Side-chain swaps in a minibinder against a probable Fe(2+)-trafficking protein

The starting design was a 64-residue minibinder that laid two helices against its target, a probable Fe(2+)-trafficking protein.

Target sequence: MAHNVFCARYKQEMEGLDEPPFDSDFGHKIYNNVSKRAWGEWIEHQKMLLNEYRLQPWTPQAQEFLVEQMNQYFFGEGAQLPKEYVPPSPR

Starting design: MDLSGYSKKEIRFLIPIHKMLIRDTKMWLKEAIDNGDSKETINWYRSMAINLRIALKMMIAAVQ

Folding the sequences together gives this model.
């Protein structure tokens, strides 16, 4: 049987990823809830975000922004951020 | 890269994200070369890959 998930973005059963896209609870959430197609579209969207805003993805601030955008992209605006995500304190 | 003000827990959360970005950047670089994209675009991804690798080493060292 193909490895299918109920894709959070397309709201239907679709072929899932072969493995989590990264090694964390959030990576496993994506693996269980996001189709291979939706993930590929996110990769292109992520590329567009980096290029359009000239973000420096090696900075913690840019990576925090990308995590927030990824969560909204797949699960919708206002979706609960991953519990392991530690937002920066006012500094 | 400046990690001041970030706790080890915060940095540990970002390490897997960083590894994903390195993988994605390598793919985008290959695509840009294969598609014959501009030198500016190719150099953008090349610079990104270099800086991501340097920053990952710093993050890993910071959580030791």
């Amino acid at each position: 049987m193909a490895h299918n998930v109920f894709c959070a973005r397309y709201k239907q059963e679709m072929e899932g990823l072969d493995e989590p896209p990264f090694d964390s609870d959030f990576g496993h959430k994506i693996y269980n809830n996001v189709s291979k197609r939706a993930w590929g579209e996110w990769i292109e969207h992520q590329k567009m975000l980096l290029n359009e805003y000239r973000l420096q993805p090696w900075t913690p601030q840019a990576q925090e922004f990308l995590v927030e955008q990824m969560n909204q992209y797949f699960f919708g605006e206002g979706a609960q951020l991953p519990k392991e995500y530690v937002p920066p304190s006012p500094r | 890269m400046d990690l001041s003000g970030y706790s080890k827990k915060e940095i540990r959360f970002l390490i897997p994200i960083h590894k994903m970005l390195i993988r994605d950047t390598k793919m985008w670089l290959k695509e840009a070369i294969d598609n014959g994209d501009s030198k500016e675009t190719i150099n953008w991804y090349r610079s990104m890959a270099i800086n991501l690798r340097i920053a990952l080493k710093m993050m890993i060292a910071a959580v030791q």

The binder's first helix made most of the contacts. Its Phe13, Ile17 and Met20 covered a largely nonpolar surface including target Phe22, Trp39, Val67 and Met70, while its Asp24 and Trp28 met the target helix around Gln46. The second helix gathered around target Trp58. All structures and effects described here were computed by modelling the complex, and none was measured.

Round 1. Swapping isoleucine 17 to methionine and asparagine 51 to serine gave a variant predicted to bind far less avidly than the starting design. Met17 reached target Met70, but binder Met20 lost that contact, and binder Leu21 left target Gln63 and Leu66. Ser51 stayed against target Trp58. The longer methionine may have displaced its neighbours, though neither swap was tested alone.

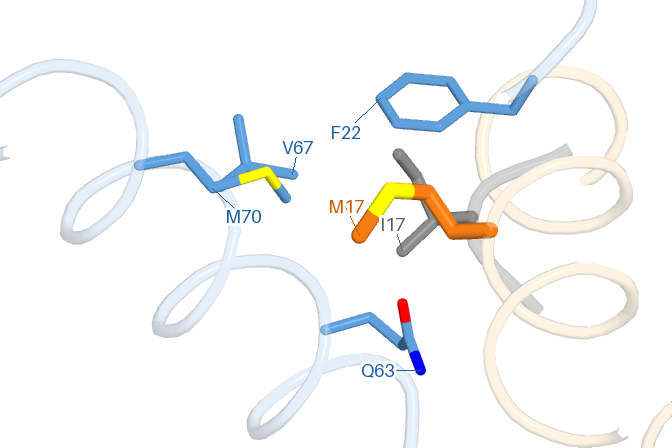
Isoleucine 17 to methionine, with the old side chain in gray, the new in orange, and target Phe22, Gln63, Val67 and Met70 in blue. Only one of the repeated predictions is pictured each time, with dashes for its possible hydrogen bonds; the description keeps to bonds found in a majority of the models.

Round 2. With tryptophan 28 to tyrosine, predicted affinity improved over the starting design. Both rings lay against target Ile43, Lys47 and Leu50, but tyrosine added hydrogen bonds to target Gln46 and the backbone of Ile43 and Lys47. A smaller ring bearing a hydroxyl apparently suited this partly polar site. The variant became the working design.

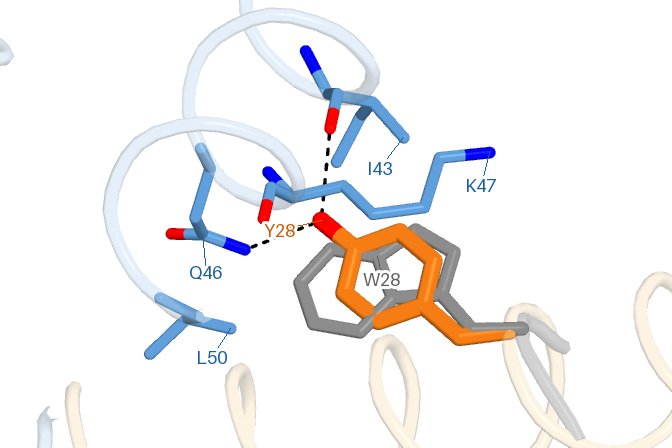
Tryptophan 28 to tyrosine, beside target Ile43, Gln46, Lys47 and Leu50.

Round 3. According to the model, methionine 20 to tyrosine with leucine 52 to methionine likely diminished binding. Tyr20 kept methionine's partners, reached target Ile43 and hydrogen-bonded to target Trp42 and Gln46, while Met52 preserved leucine's contacts. However, binder Glu10 and Phe13 lost the target loop from Glu84 to Val86, perhaps the price of accommodating the ring.

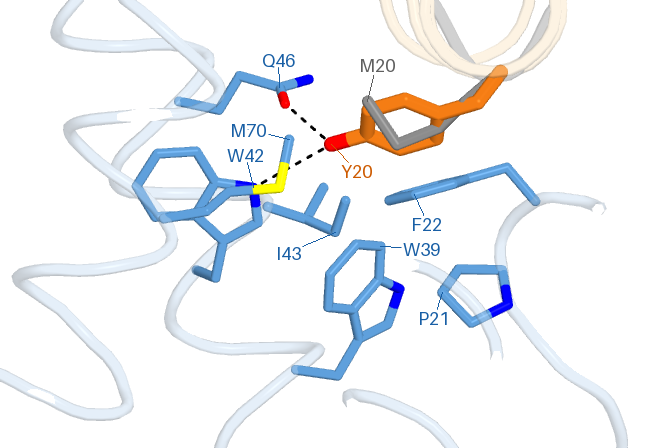
Methionine 20 to tyrosine, among target Phe22, Trp39, Trp42, Ile43, Gln46 and Met70.

Round 4. Tyrosine 6 to glutamine with phenylalanine 13 to histidine pushed predicted binding downward. Gln6 still met target Pro60 but lacked tyrosine's hydrogen bond to target Glu64. His13 found no stable partner where phenylalanine had rested against target Val67, Glu84 and Tyr85. Either loss could have mattered.

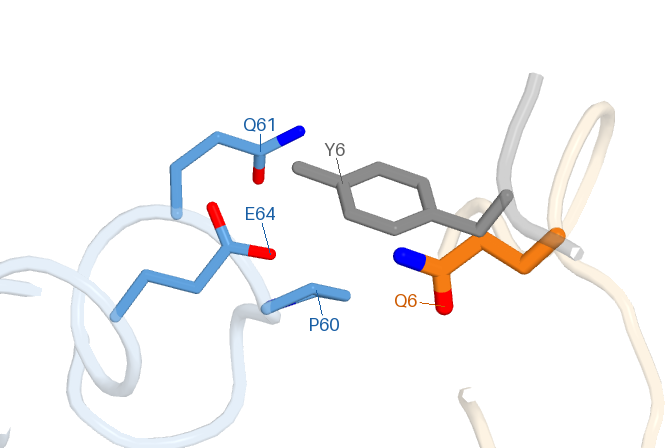
Tyrosine 6 to glutamine, near target Pro60, Gln61 and Glu64.

Round 5. The variant combining methionine 48 to phenylalanine and asparagine 51 to leucine was expected to bind far less avidly than the working design. Both original residues had touched target Trp58, and Met48 also met target Leu50 and Pro57. The variant could not be placed reliably, so its contacts offered no explanation.

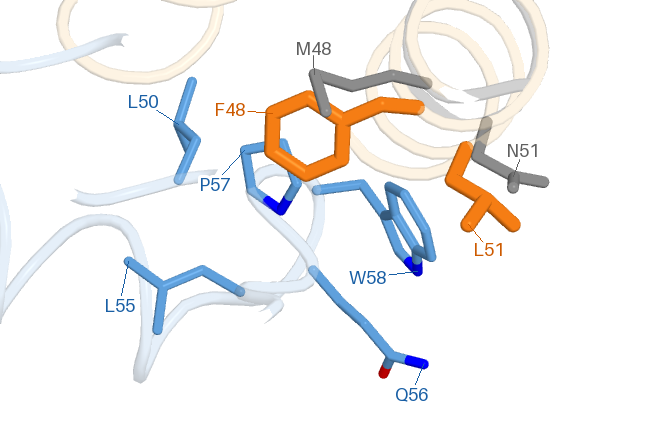
Methionine 48 to phenylalanine and asparagine 51 to leucine, overlaid on the earlier pose beside target Leu50, Pro57 and Trp58.

Round 6. After methionine 20 to isoleucine, computed affinity fell far below that of the working design. Methionine had nestled among target Phe22, Trp39 and Met70, whereas the variant had no dependable bound arrangement. Both residues are hydrophobic, so shape probably mattered: isoleucine branches near the backbone and lacks methionine's flexible reach.

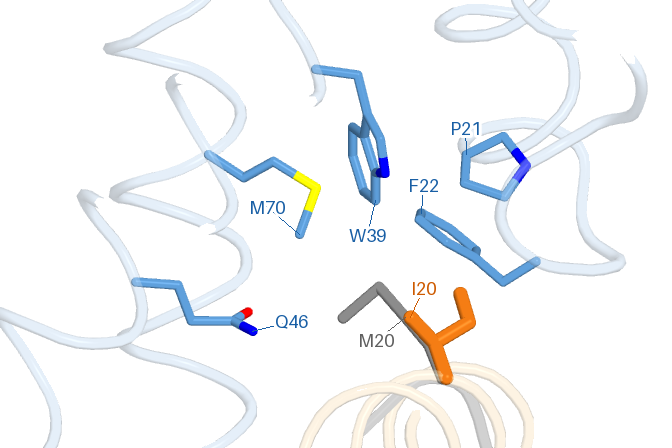
Methionine 20 to isoleucine, overlaid on the earlier pose among target Phe22, Trp39 and Met70.

Round 7. By the model's account, lysine 9 to glutamate with isoleucine 17 to valine likely had little effect on binding. Position 9 lost target Val86, and Val17 gave up target Gln63 while keeping Phe22 and Val67. The lost contacts seemed dispensable, but neither swap was carried forward.

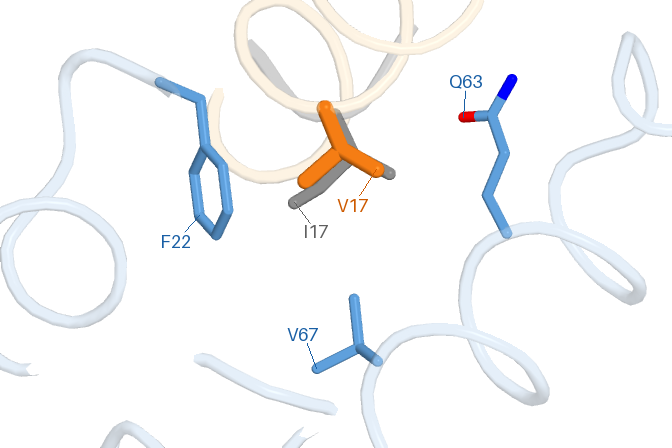
Isoleucine 17 to valine, beside target Phe22, Gln63 and Val67.

Round 8. Arginine 23 to lysine with methionine 48 to isoleucine moved modelled binding downward. Lysine kept the charge but lost arginine's hydrogen bond to the backbone of target Pro21. Ile48 no longer reached target Leu50, and binder Leu52 slipped off target Pro57. Shorter reach at either swapped position may have contributed.

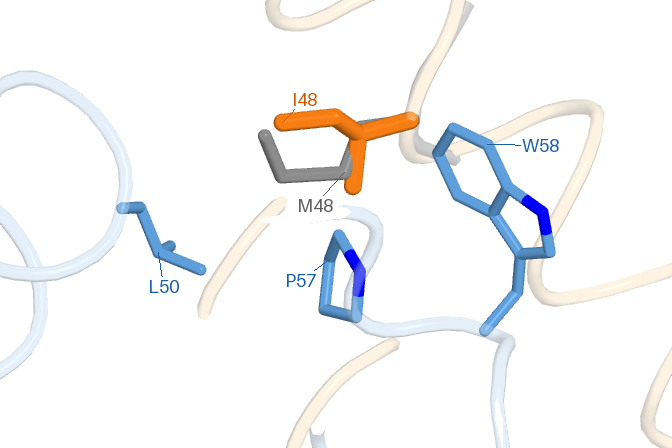
Methionine 48 to isoleucine, near target Leu50, Pro57 and Trp58.

Round 9. With phenylalanine 13 to histidine alone, the variant was predicted to bind less avidly than the working design. Contacts with target Val67, Glu84 and Tyr85 vanished again, and binder Glu10 and Leu14 also lost partners. The smaller, more polar ring presumably covered this patch poorly, which could account for round 4 as well.

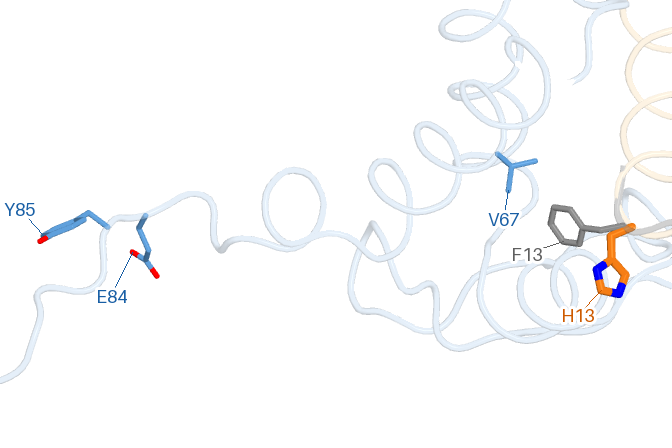
Phenylalanine 13 to histidine, beside target Val67, Glu84 and Tyr85.

Round 10. For phenylalanine 13 to isoleucine with tyrosine 45 to leucine, predicted affinity was greatly diminished. The pair removed the ring that met target Tyr85 and the tyrosine that touched target Lys47 and hydrogen-bonded to target Asn51. No trustworthy placement emerged, leaving the cause unresolved.

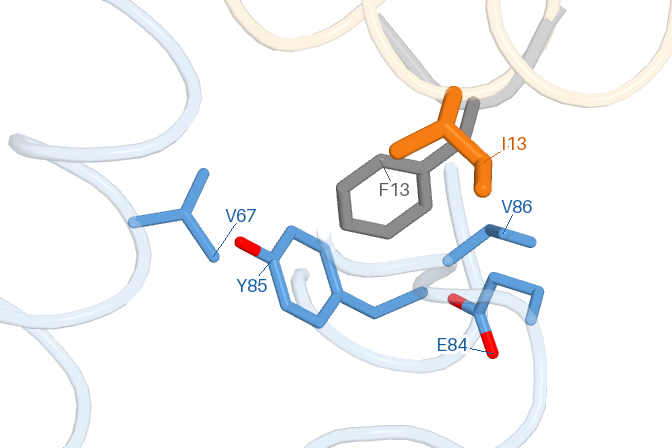
Phenylalanine 13 to isoleucine, overlaid on the earlier pose near target Val67, Glu84, Tyr85 and Val86.

Round 11. The model indicated that tyrosine 6 to threonine with methionine 20 to tryptophan likely weakened binding severely. Thr6 lost target Glu64 and only grazed Pro60. Trp20 gained target Ile43 and Gln46, yet the binder lost contacts with target Glu84 through Val86. This echoed round 3, suggesting that a bulky ring at position 20 disturbed the fit farther along the helix.

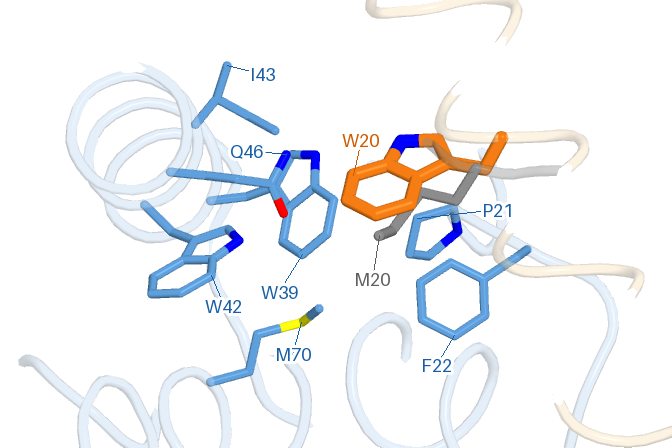
Methionine 20 to tryptophan, among target Phe22, Trp39, Ile43, Gln46 and Met70.

Round 12. Aspartate 24 to serine with tryptophan 44 to arginine pushed predicted binding upward. Ser24 preserved the hydrogen bond to target Gln46, Arg44 lost tryptophan's bond to target Asn51, and binder Met20 parted from target Met70. These contacts did not explain the gain. Both swaps entered the working design.

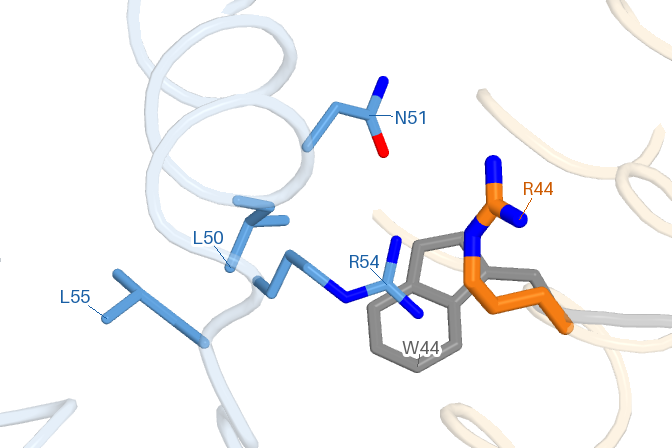
Tryptophan 44 to arginine, near target Leu50, Asn51, Arg54 and Leu55.

Round 13. Proline 16 to isoleucine with arginine 23 to tryptophan gave a variant expected to bind less avidly than the working design. Ile16 kept target Phe22 and Asp23 but lost target Ser24. Trp23 leaned on target Ile43, abandoning the hydrogen bond to target Pro21. A looser hold on this target loop was a plausible cause.

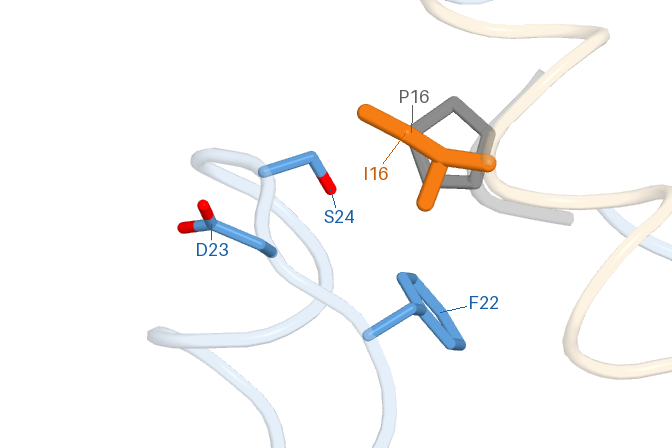
Proline 16 to isoleucine, beside target Phe22, Asp23 and Ser24.

Round 14. With tyrosine 6 to asparagine and phenylalanine 13 to asparagine, computed affinity declined against the working design. Asn6 merely brushed target Pro60 and Glu64, without tyrosine's hydrogen bond, and Asn13 made no lasting contact. Small amides apparently could not span the surfaces that the rings had covered.

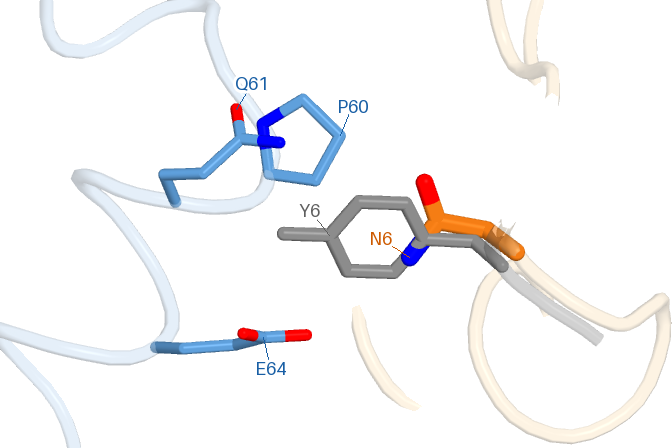
Tyrosine 6 to asparagine, near target Pro60, Gln61 and Glu64.

Round 15. In the model, histidine 18 to asparagine with serine 24 to aspartate likely enhanced binding. Asn18 left target Trp58 but kept the hydrogen bond to target Gln63. The restored Asp24 bonded to target Gln46 as serine had, and binder Met20 regained target Met70. That recovery may have helped, although neither swap could be credited alone. Both were carried forward.

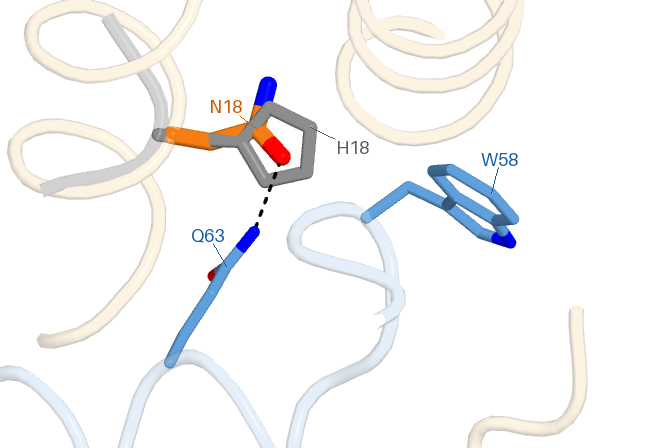
Histidine 18 to asparagine, beside target Trp58 and Gln63.

Round 16. Aspartate 2 to asparagine with glutamate 10 to lysine left predicted binding essentially where it was. Position 2 stayed at the fringe of target Pro60. Lys10 exchanged faint contacts with the target's tail for a salt bridge to target Glu64, whose benefit may have been offset by the cost of shedding water. Neither swap was kept.

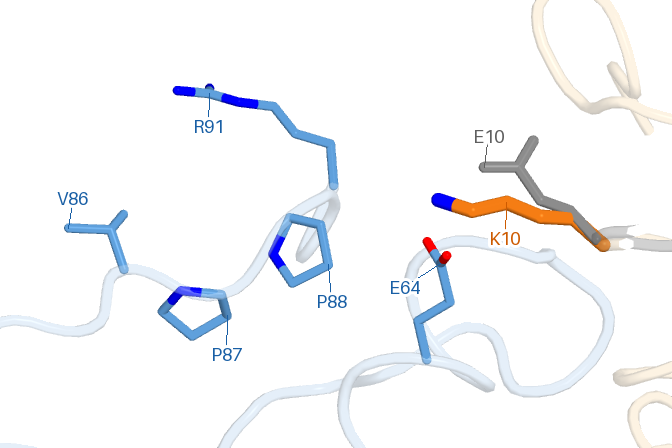
Glutamate 10 to lysine, with target Glu64, Val86, Pro87, Pro88 and Arg91.

Round 17. The variant pairing proline 16 to serine with arginine 23 to lysine was predicted to bind about as well as the working design. Ser16 lost target Phe22, Lys23 lost the hydrogen bond to target Pro21, and binder Asn18 lost its bond to target Gln63. The contacts did not reveal why this cost so little. The working design stayed unchanged.

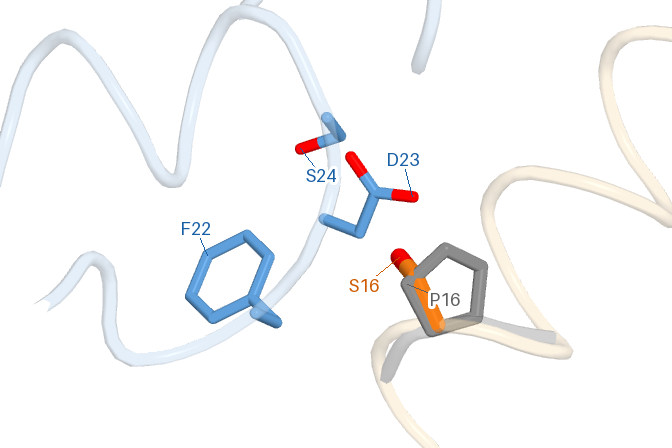
Proline 16 to serine, beside target Phe22, Asp23 and Ser24.

The best design came from round 15. It differed from the start by histidine 18 to asparagine, tryptophan 28 to tyrosine and tryptophan 44 to arginine. Its interface was confidently modelled, and its predicted binding was far better than that of the starting design.

Final design: MDLSGYSKKEIRFLIPINKMLIRDTKMYLKEAIDNGDSKETINRYRSMAINLRIALKMMIAAVQ

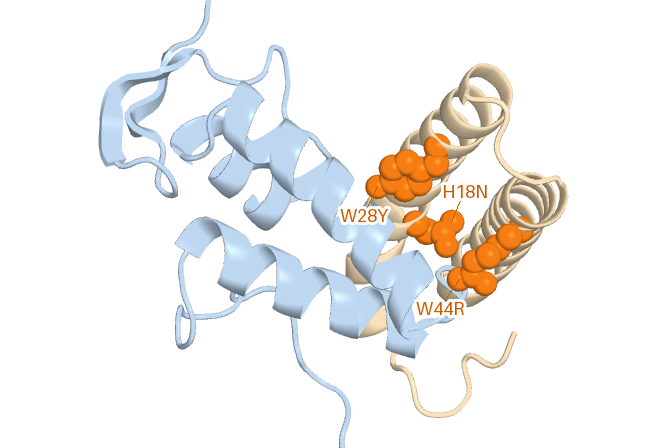
The final complex, with the target in pale blue, the binder in pale orange and the side chains that differ from the start as orange spheres.

For this target, the predictions favored a nonpolar core on the binder's first helix: phenylalanine at 13 against target Val67 and Tyr85, a compact branched residue at 17, and flexible methionine at 20 among target Phe22, Trp39 and Met70. Around it they favored hydrogen-bonding groups, most clearly tyrosine at 28 facing target Gln46. Paired swaps gave less direct support to tyrosine at 6, asparagine at 18, aspartate or serine at 24, and methionine at 48 beside target Pro57 and Trp58. The same held for arginine at 44, which in the final model bonded to the backbone of target Leu50 and Leu55 despite the nearby positive charge of target Arg54. The predictions argued against smaller polar residues at 13, isoleucine at 20 and probably large rings there too, whose added local contacts came with losses elsewhere.